The starting design was a nanobody set against bacterial exodeoxyribonuclease III, a DNA repair enzyme. Its three CDR loops and part of its framework lay across a surface of strands and short helices. All structures and outcomes here come from computational prediction, and none has been tested by experiment. Residues are numbered sequentially along each chain, not by an antibody scheme.

Target sequence: MTDTTSEKEKEFTVVTWNINSIRSRLQLLLEWLAEKQPDLVALQETKVEDVNFPIFDLQQAGYHSVFSGQKSYNGVAFLSKEVPDKIRIGFQNGYDPENCRLISIQLRGIWFINVYLPQGQSVTSEKFTYKLEFLEQLTAELSDYPSEKLIVLGDLNIAPEEIDVPDPVAMKDMVSFRPEERAAFQHLLALGLHDVFRKFNKEHGQYSWWDYRTRGFERNDGMRIDHILSSGYLLEQATQSYIDLENRSKAKPSDHAPVFSCFTISE

Starting nanobody: QVQLQESGGGLVQAGGSLRLSCAVSGITVSEAFMYWYRQAPGKQRELVAIILFDDLIKYADSAKGRFTISRDNTKNTVYLQMDNLKPEDTAVYYCNADSGTGPYWGQGTQVTVSS

The two are predicted to dock like this:
């Protein structure tokens, strides 16, 4: 009569969300956490220094917080229902120490790498050169992780394929859709990573970001630039992946929507 | 039962030092996120220092260079060494543990810095 379900598989929900200021959207975040109950959330653009991160509010919501933030811009965090086994802040070789764009945790034997990739501004700017250098450094960092139990997620500021933008001909020269960026993204995938969303959805018009200035959300004029990339072993354990458009449609939303991927992972 | 018990507060002259202790039972400090907060009269509780496992430490700007958070795993205790104290450091100091079984708070210890 004793239940032996200790070995039963449980769905583990992973989310990436560029929140575009955690303090501006704290109430939206808390309500969303209560409704969706994700197991792990990777946040980008928290825009708050570490000592002002809303630790107490998130503790009250049942979440442990790991964060690396700075005033006014950037910032990355994980929110989790379980305490992580390991934490790494930034690049392990010391690259880019002034920018809070990378934080990693190990949870249930899986490494989760949360990245806020530089946007790049324009192709002729130093910011675009920085973006490409960042991608090279990220690729090098990831090569030291176990290839079978790895998830890389976040705002990668890259639309990888033509299906990820509304008009690939008109947009061929735009930052986030440049050949250089798409090639660097393919180098990340070549490490044995797979786009989890595209296992489940191959339709056009699926975007994660829309420009505020042009009312892009109403016209569905956006890009898919927020990704969850998993090792092949974990991809086989994926049960669903989707973009949370309901969250994006609320009052005072982020310009990004949360992206969900669910996995059958042993406890 | 999980218990956090702060001690080491008191009255000290400006420029002096105090060492606060947070003795923890019921959980292991090396497996929890540990925090020091403080609350001055009429103000909101504010974060002072963070120590996560694996020596990940962060400080509020008001504490940097003057305060040092540490832990002793054999005593299951977290410390806050406070040097060069100023009257604006006067507050009740609280220890907080964030563990797998929930957040826990101590009762607080009063620190009073006279000018």
């Amino acid at each position: 009569m004793t239940d032996t379900t200790s070995e039963k598989e449980k769905e583990f929900t992973v989310v990436t969300w560029n929140i575009n200021s955690i303090r501006s959207r704290l109430q939206l975040l808390l309500e969303w956490l209560a409704e969706k109950q994700p197991d792990l959330v990777a946040l980008q653009e928290t825009k708050v220094e570490d000592v002002n991160f809303p630790i107490f509010d998130l503790q009250q919501a049942g979440y442990h917080s790991v964060f690396s933030g700075q005033k006014s811009y950037n910032g990355v965090a994980f929110l989790s229902k379980e305490v992580p086994d390991k934490i790494r802040i930034g690049f392990q070789n010391g690259y880019d120490p002034e920018n809070c764009r990378l934080i990693s945790i190990q949870l249930r034997g899986i490494w989760f790498i949360n990245v806020y990739l530089p946007q790049g501004q324009s192709v002729t700017s130093e910011k675009f050169t920085y973006k490409l250098e960042f991608l090279e450094q990220l690729t090098a960092e990831l090569s030291d992780y176990p290839s079978e139990k790895l998830i890389v997620l976040g705002d990668l500021n890259i639309a990888p394929e033509e299906i990820d933008v509304p008009d690939p001909v008109a947009m061929k020269d735009m930052v986030s859709f440049r050949p250089e960026e798409r090639a660097a993204f393919q180098h990340l995938l070549a490490l044995g990573l797979h786009d989890v969303f595209r296992k489940f959805n191959k339709e056009h018009g699926q975007y994660s970001w829309w420009d505020y200035r042009t009312r892009g959300f109403e016209r569905n004029d956006g890009m898919r630039i927020d990704h969850i990339l998993s090792s092949g072993y974990l991809l086989e354990q994926a049960t669903q992946s989707y973009i949370d458009l309901e969250n994006r449609s609320k009052a005072k939303p982020s310009d990004h929507a949360p992206v969900f991927s669910c996995f059958t992972i042993s406890e | 039962q999980v218990q956090l018990q702060e001690s080491g507060g008191g009255l000290v002259q400006a420029g002096g030092s105090l060492r606060l202790s947070c003795a923890v039972s019921g959980i292991t400090v090396s497996e929890a996120f540990m925090y020091w907060y403080r609350q001055a009269p009429g103000k909101q509780r504010e974060l002072v220092a963070i120590i996560l496992f694996d020596d990940l430490i962060k400080y509020a700007d008001s504490a940097k260079g003057r305060f040092t958070i540490s832990r002793d795993n054999t005593k299951n205790t977290v410390y806050l060494q406070m040097d060069n104290l100023k009257p604006e450091d006067t507050a009740v100091y609280y220890c907080n543990a964030d563990s797998g079984t929930g957040p826990y708070w101590g009762q607080g210890t009063q620190v009073t810095v006279s000018s």

The binder's F33, I50, F53 and L56 covered a hydrophobic patch formed by the target's V66, F67, V83 and I87. Binder Y35, L47 and W105 rested on target I55, V51 and F56, respectively. Among the polar contacts, binder K58 formed a salt bridge with target D50, and binder N96 and D98 hydrogen-bonded to target Q59 and H64. Each new design was compared with the incumbent, the best one so far.

The first design combined S99E and P103S in CDR3 and was predicted to diminish binding greatly. Position 99 only grazed target H64 and V83, as either serine or glutamate, while the serine at 103 gave up most of proline's packing on target Q59. New hydrogen bonds appeared nearby, but binder L47 and A60 lost contact with target V51. Lost packing may have outweighed the polar gains, though neither edit could be blamed alone.

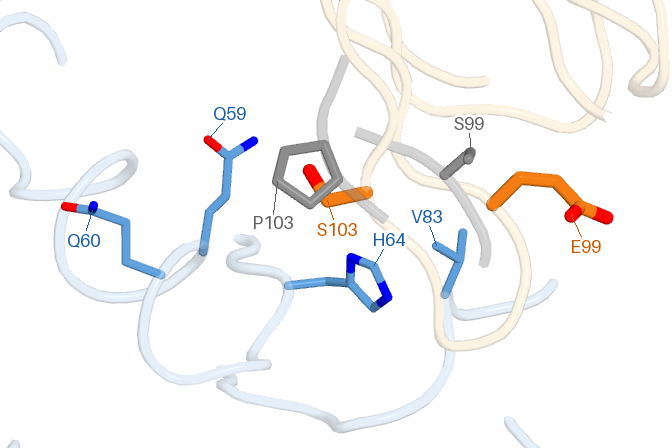
S99E and P103S near target Q59, Q60, H64 and V83, with old side chains in gray, new ones in orange and target residues in blue. Each close-up shows one of several predicted models, with close polar atoms joined by dashes; the text follows the consensus of the predictions, so the two can differ.

With S99L alone, the modelled interaction became much weaker. The serine had hardly touched the target, yet the leucine variant could not be placed with confidence. Since both replacements at 99 were larger than serine, the loop may need a small residue here, but the contacts did not establish why.

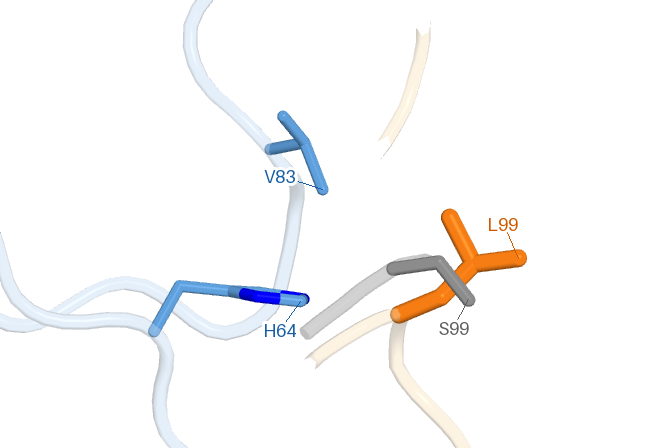
S99L beside target H64 and V83.

Pairing Y35L in CDR1 with K58R in CDR2 weakened the modelled interaction. Leucine still packed on target I55, and arginine kept the salt bridge to target D50. Binder S99 gained a backbone hydrogen bond to target H64, while binder L47 lost target V51. Keeping the same partners evidently did not guarantee the same fit, and the starting design remained the incumbent.

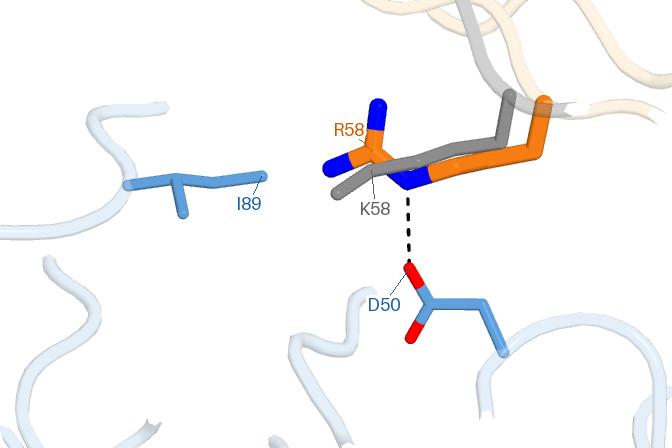
K58R with target D50 and I89.

L52W, in CDR2, was predicted to boost binding substantially. Leucine had only brushed target I87, whereas tryptophan packed against V66, F67 and I87 together. Its broad double ring probably buried nonpolar surface that leucine could not reach. This design became the incumbent, and W52 was carried forward.

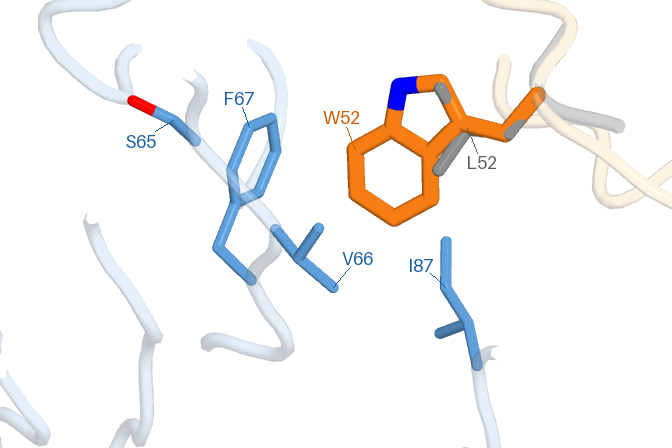
L52W among target S65, V66, F67 and I87.

After G100N in CDR3, the modelled interaction was essentially unchanged. Glycine had made only glancing contact with target H64 and V83. Asparagine packed on V83 and hydrogen-bonded to its backbone, and binder F53 picked up target D85. A new hydrogen bond may only repay the cost of removing water from its partners, which could explain the lack of gain. The edit was not kept.

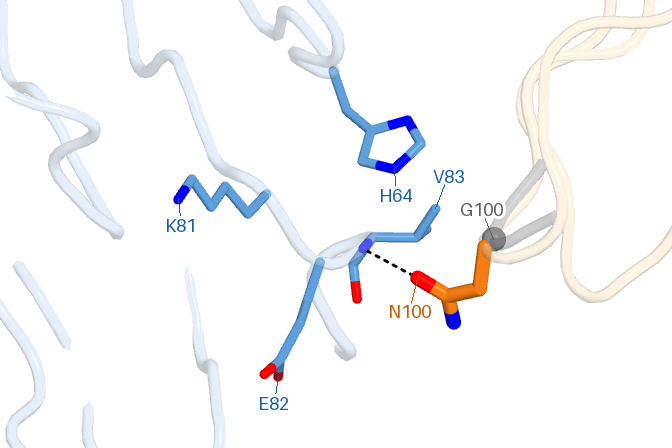
G100N near target H64, K81, E82 and V83.

A large drop in predicted binding followed F33V in CDR1. The phenylalanine had reached target H64, V66, P84 and I87, but valine held no stable contact. Binder W52 also lost target V66, and binder K58 lost a hydrogen bond to the backbone of target F67, although binder L56 gained target I89. Valine is hydrophobic too, so the missing property was probably the size and reach of the ring.

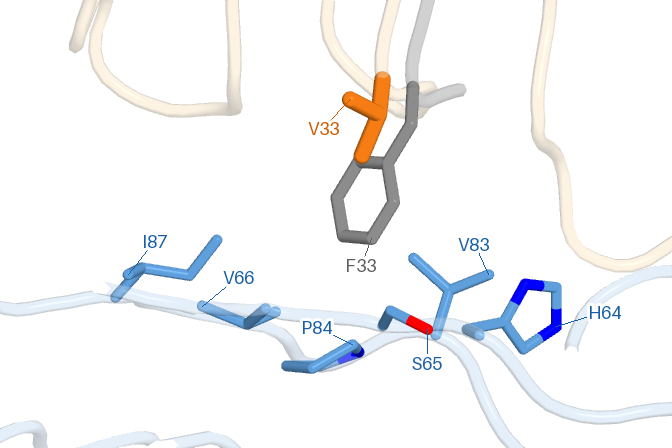
F33V facing target H64, V66, V83, P84 and I87.

The next design carried L56Y in CDR2 and G100P in CDR3, and the modelled interaction grew stronger. Where leucine had packed on target I87, tyrosine lay against target D50 and I89 and hydrogen-bonded to D50. Proline turned a passing contact with target V83 into packing, and binder D54 settled on target I87. Meanwhile, binder K58 lost both its salt bridge and its hydrogen bond to the target backbone.

Tyrosine suits a border between nonpolar and charged surface because it offers both a ring and a hydroxyl, while proline can stiffen a loop. Either could have helped, and both were carried forward in the new incumbent.

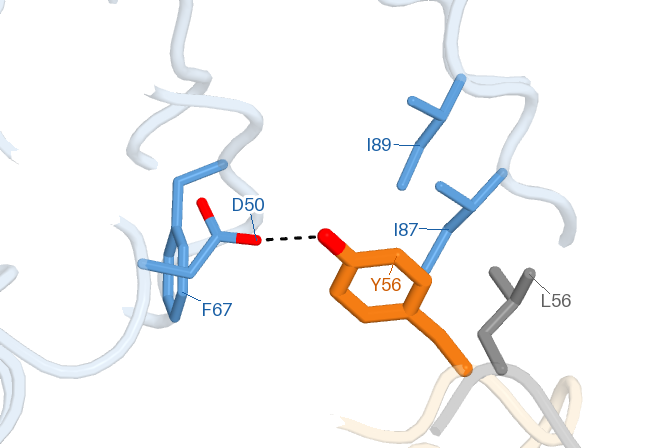
L56Y with target D50, F67, I87 and I89.

F53L, in CDR2, was predicted to diminish binding. Phenylalanine had spanned target V83 and I87, but leucine kept only V83. Binder D54 also lost I87, and binder Y56 lost its hydrogen bond to target D50. The two polar contacts of binder K58 returned without making up the difference, suggesting that coverage of I87 mattered more.

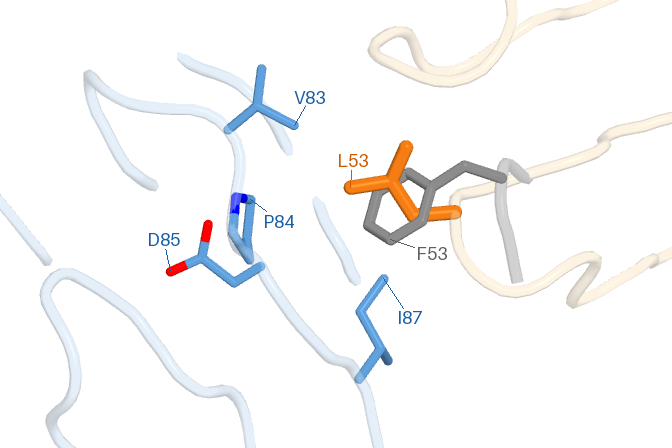
F53L beside target V83, P84, D85 and I87.

The modelled interaction weakened sharply with F33E. In the incumbent, this phenylalanine lay on target V66, V83, P84 and I87; with glutamate, no reliable binding position emerged. Burying a carboxylate among nonpolar residues is costly, and glutamate, like valine, lacks the broad ring that seemed to fill this site.

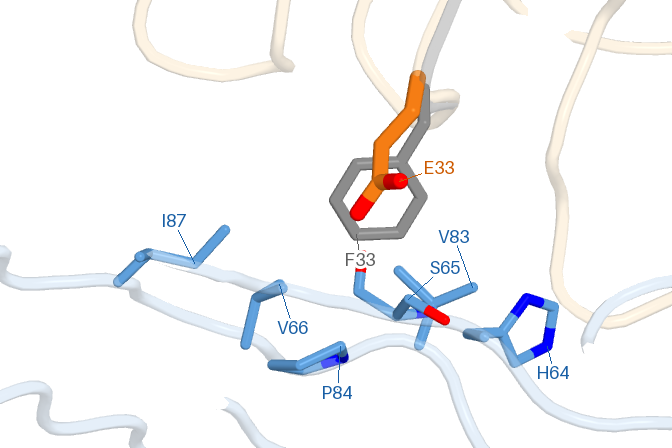
F33E laid onto the earlier design's pose, with target H64, V66, V83, P84 and I87.

Changing CDR2 by D54Y was predicted to diminish binding severely. Aspartate had packed on target I87, whereas the larger tyrosine merely skimmed target K86 and I87. That small change in contacts hardly explained so large a loss. Aspartate often stabilizes tight turns, so the shape of the loop may have been involved.

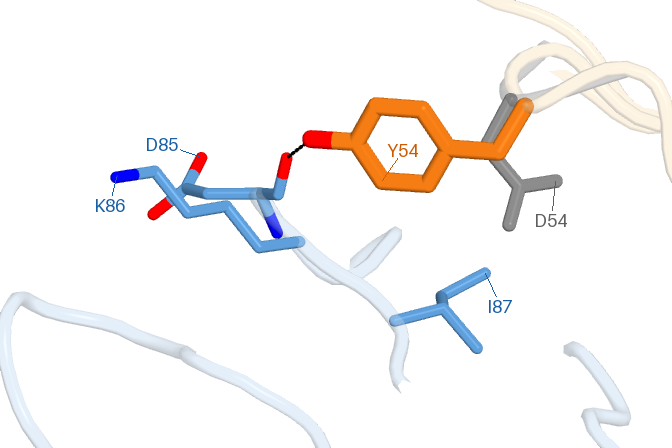
D54Y near target D85, K86 and I87.

W52Y left the modelled interaction far weaker. Tyrosine retained target I87 but lost tryptophan's contacts with V66 and F67. Binder F53 and D54 also came off I87, and binder L47 off target V51, even as binder K58 regained its polar contacts. Aromatic character alone appeared insufficient: like the original leucine, tyrosine seemed unable to span the patch.

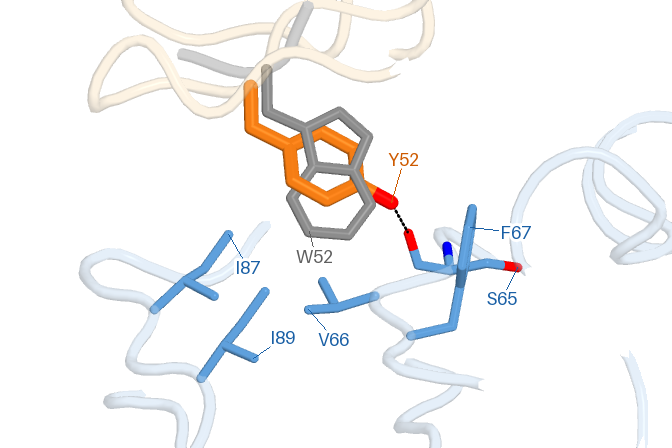
W52Y among target S65, V66, F67, I87 and I89.

Together, D54G and P100L lowered predicted binding. Glycine had no lasting contact in place of aspartate's packing on target I87, and leucine only grazed target H64 and V83, where proline had packed on V83. Elsewhere, binder F33 gained target H64, binder F53 gained target P84, and the K58 salt bridge returned. Both edits removed packing and may have loosened their loops, so their effects could not be separated.

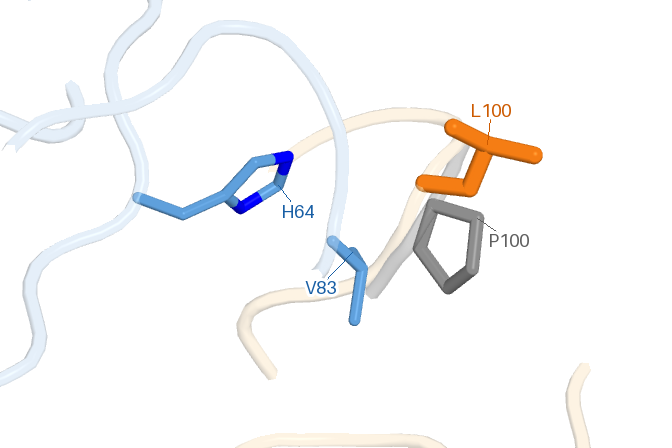
P100L beside target H64 and V83.

For I50Q in CDR2, the predicted loss of binding was large. Isoleucine had packed on target F67, and the glutamine variant yielded no trustworthy arrangement of the complex. A polar amide was probably a poor substitute against that aromatic ring, where it would struggle to find hydrogen-bonding partners.

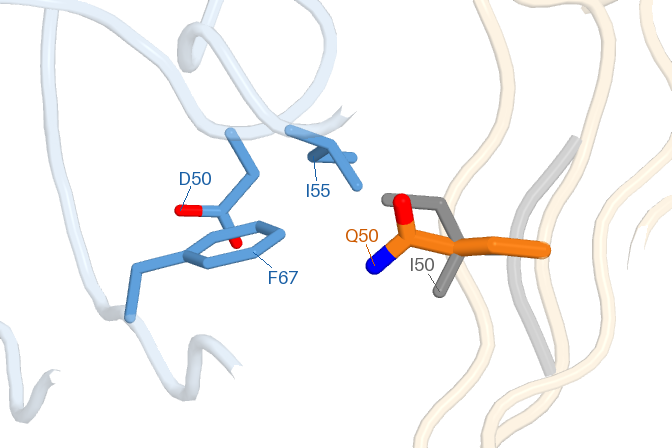
I50Q laid onto the earlier design's pose, with target D50, I55 and F67.

Combining W52L and Y56W made the modelled interaction much weaker. Back at position 52, leucine again scarcely reached target I87. Tryptophan at 56 packed on target I87 and I89 but lacked tyrosine's contacts with D50. The binder shifted: its F33 and D54 left target I87, its L47 left target V51, and F33 gained target H64. The earlier gain from L52W alone made the reversal a likely cause, and a tryptophan at 56 did not compensate, though its own effect remained unknown.

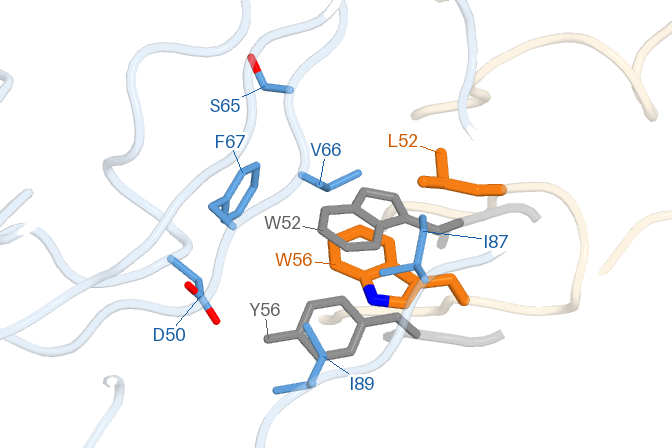
Y56W and W52L with target D50, S65, V66, F67, I87 and I89.

The best design overall was therefore the incumbent carrying L52W, L56Y and G100P. It had a confidently modelled interface and was predicted to bind far more strongly than the starting nanobody.

Final nanobody: QVQLQESGGGLVQAGGSLRLSCAVSGITVSEAFMYWYRQAPGKQRELVAIIWFDDYIKYADSAKGRFTISRDNTKNTVYLQMDNLKPEDTAVYYCNADSPTGPYWGQGTQVTVSS

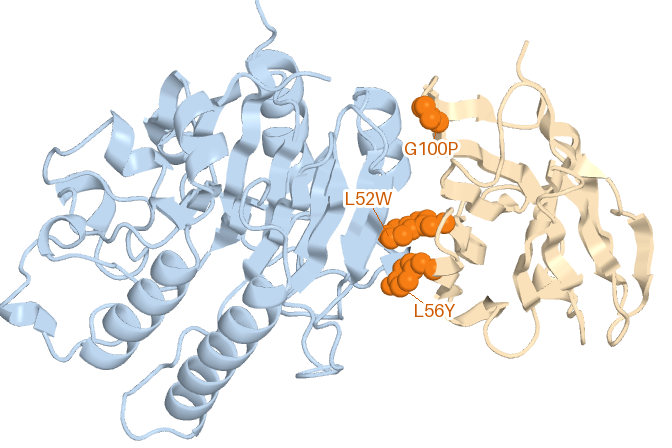
The final complex, with the target in pale blue, the binder in pale orange and side chains that differ from the start as orange spheres.

For this target, the predictions favored broad nonpolar coverage of V66, F67, V83 and I87. On the binder, that meant tryptophan at 52, phenylalanines at 33 and 53, and a hydrophobic isoleucine at 50. Around that core, they favored aspartate at 54 and a small serine at 99. Tyrosine at 56, reaching target D50 and I89, and proline at 100, resting on target V83, were supported as a pair.

The predictions argued against shrinking the core aromatics, putting charge at 33 or a polar group at 50, and adding bulk at 54 or 99. Extra hydrogen bonds or a restored salt bridge to target D50 did not rescue designs that had given up packing.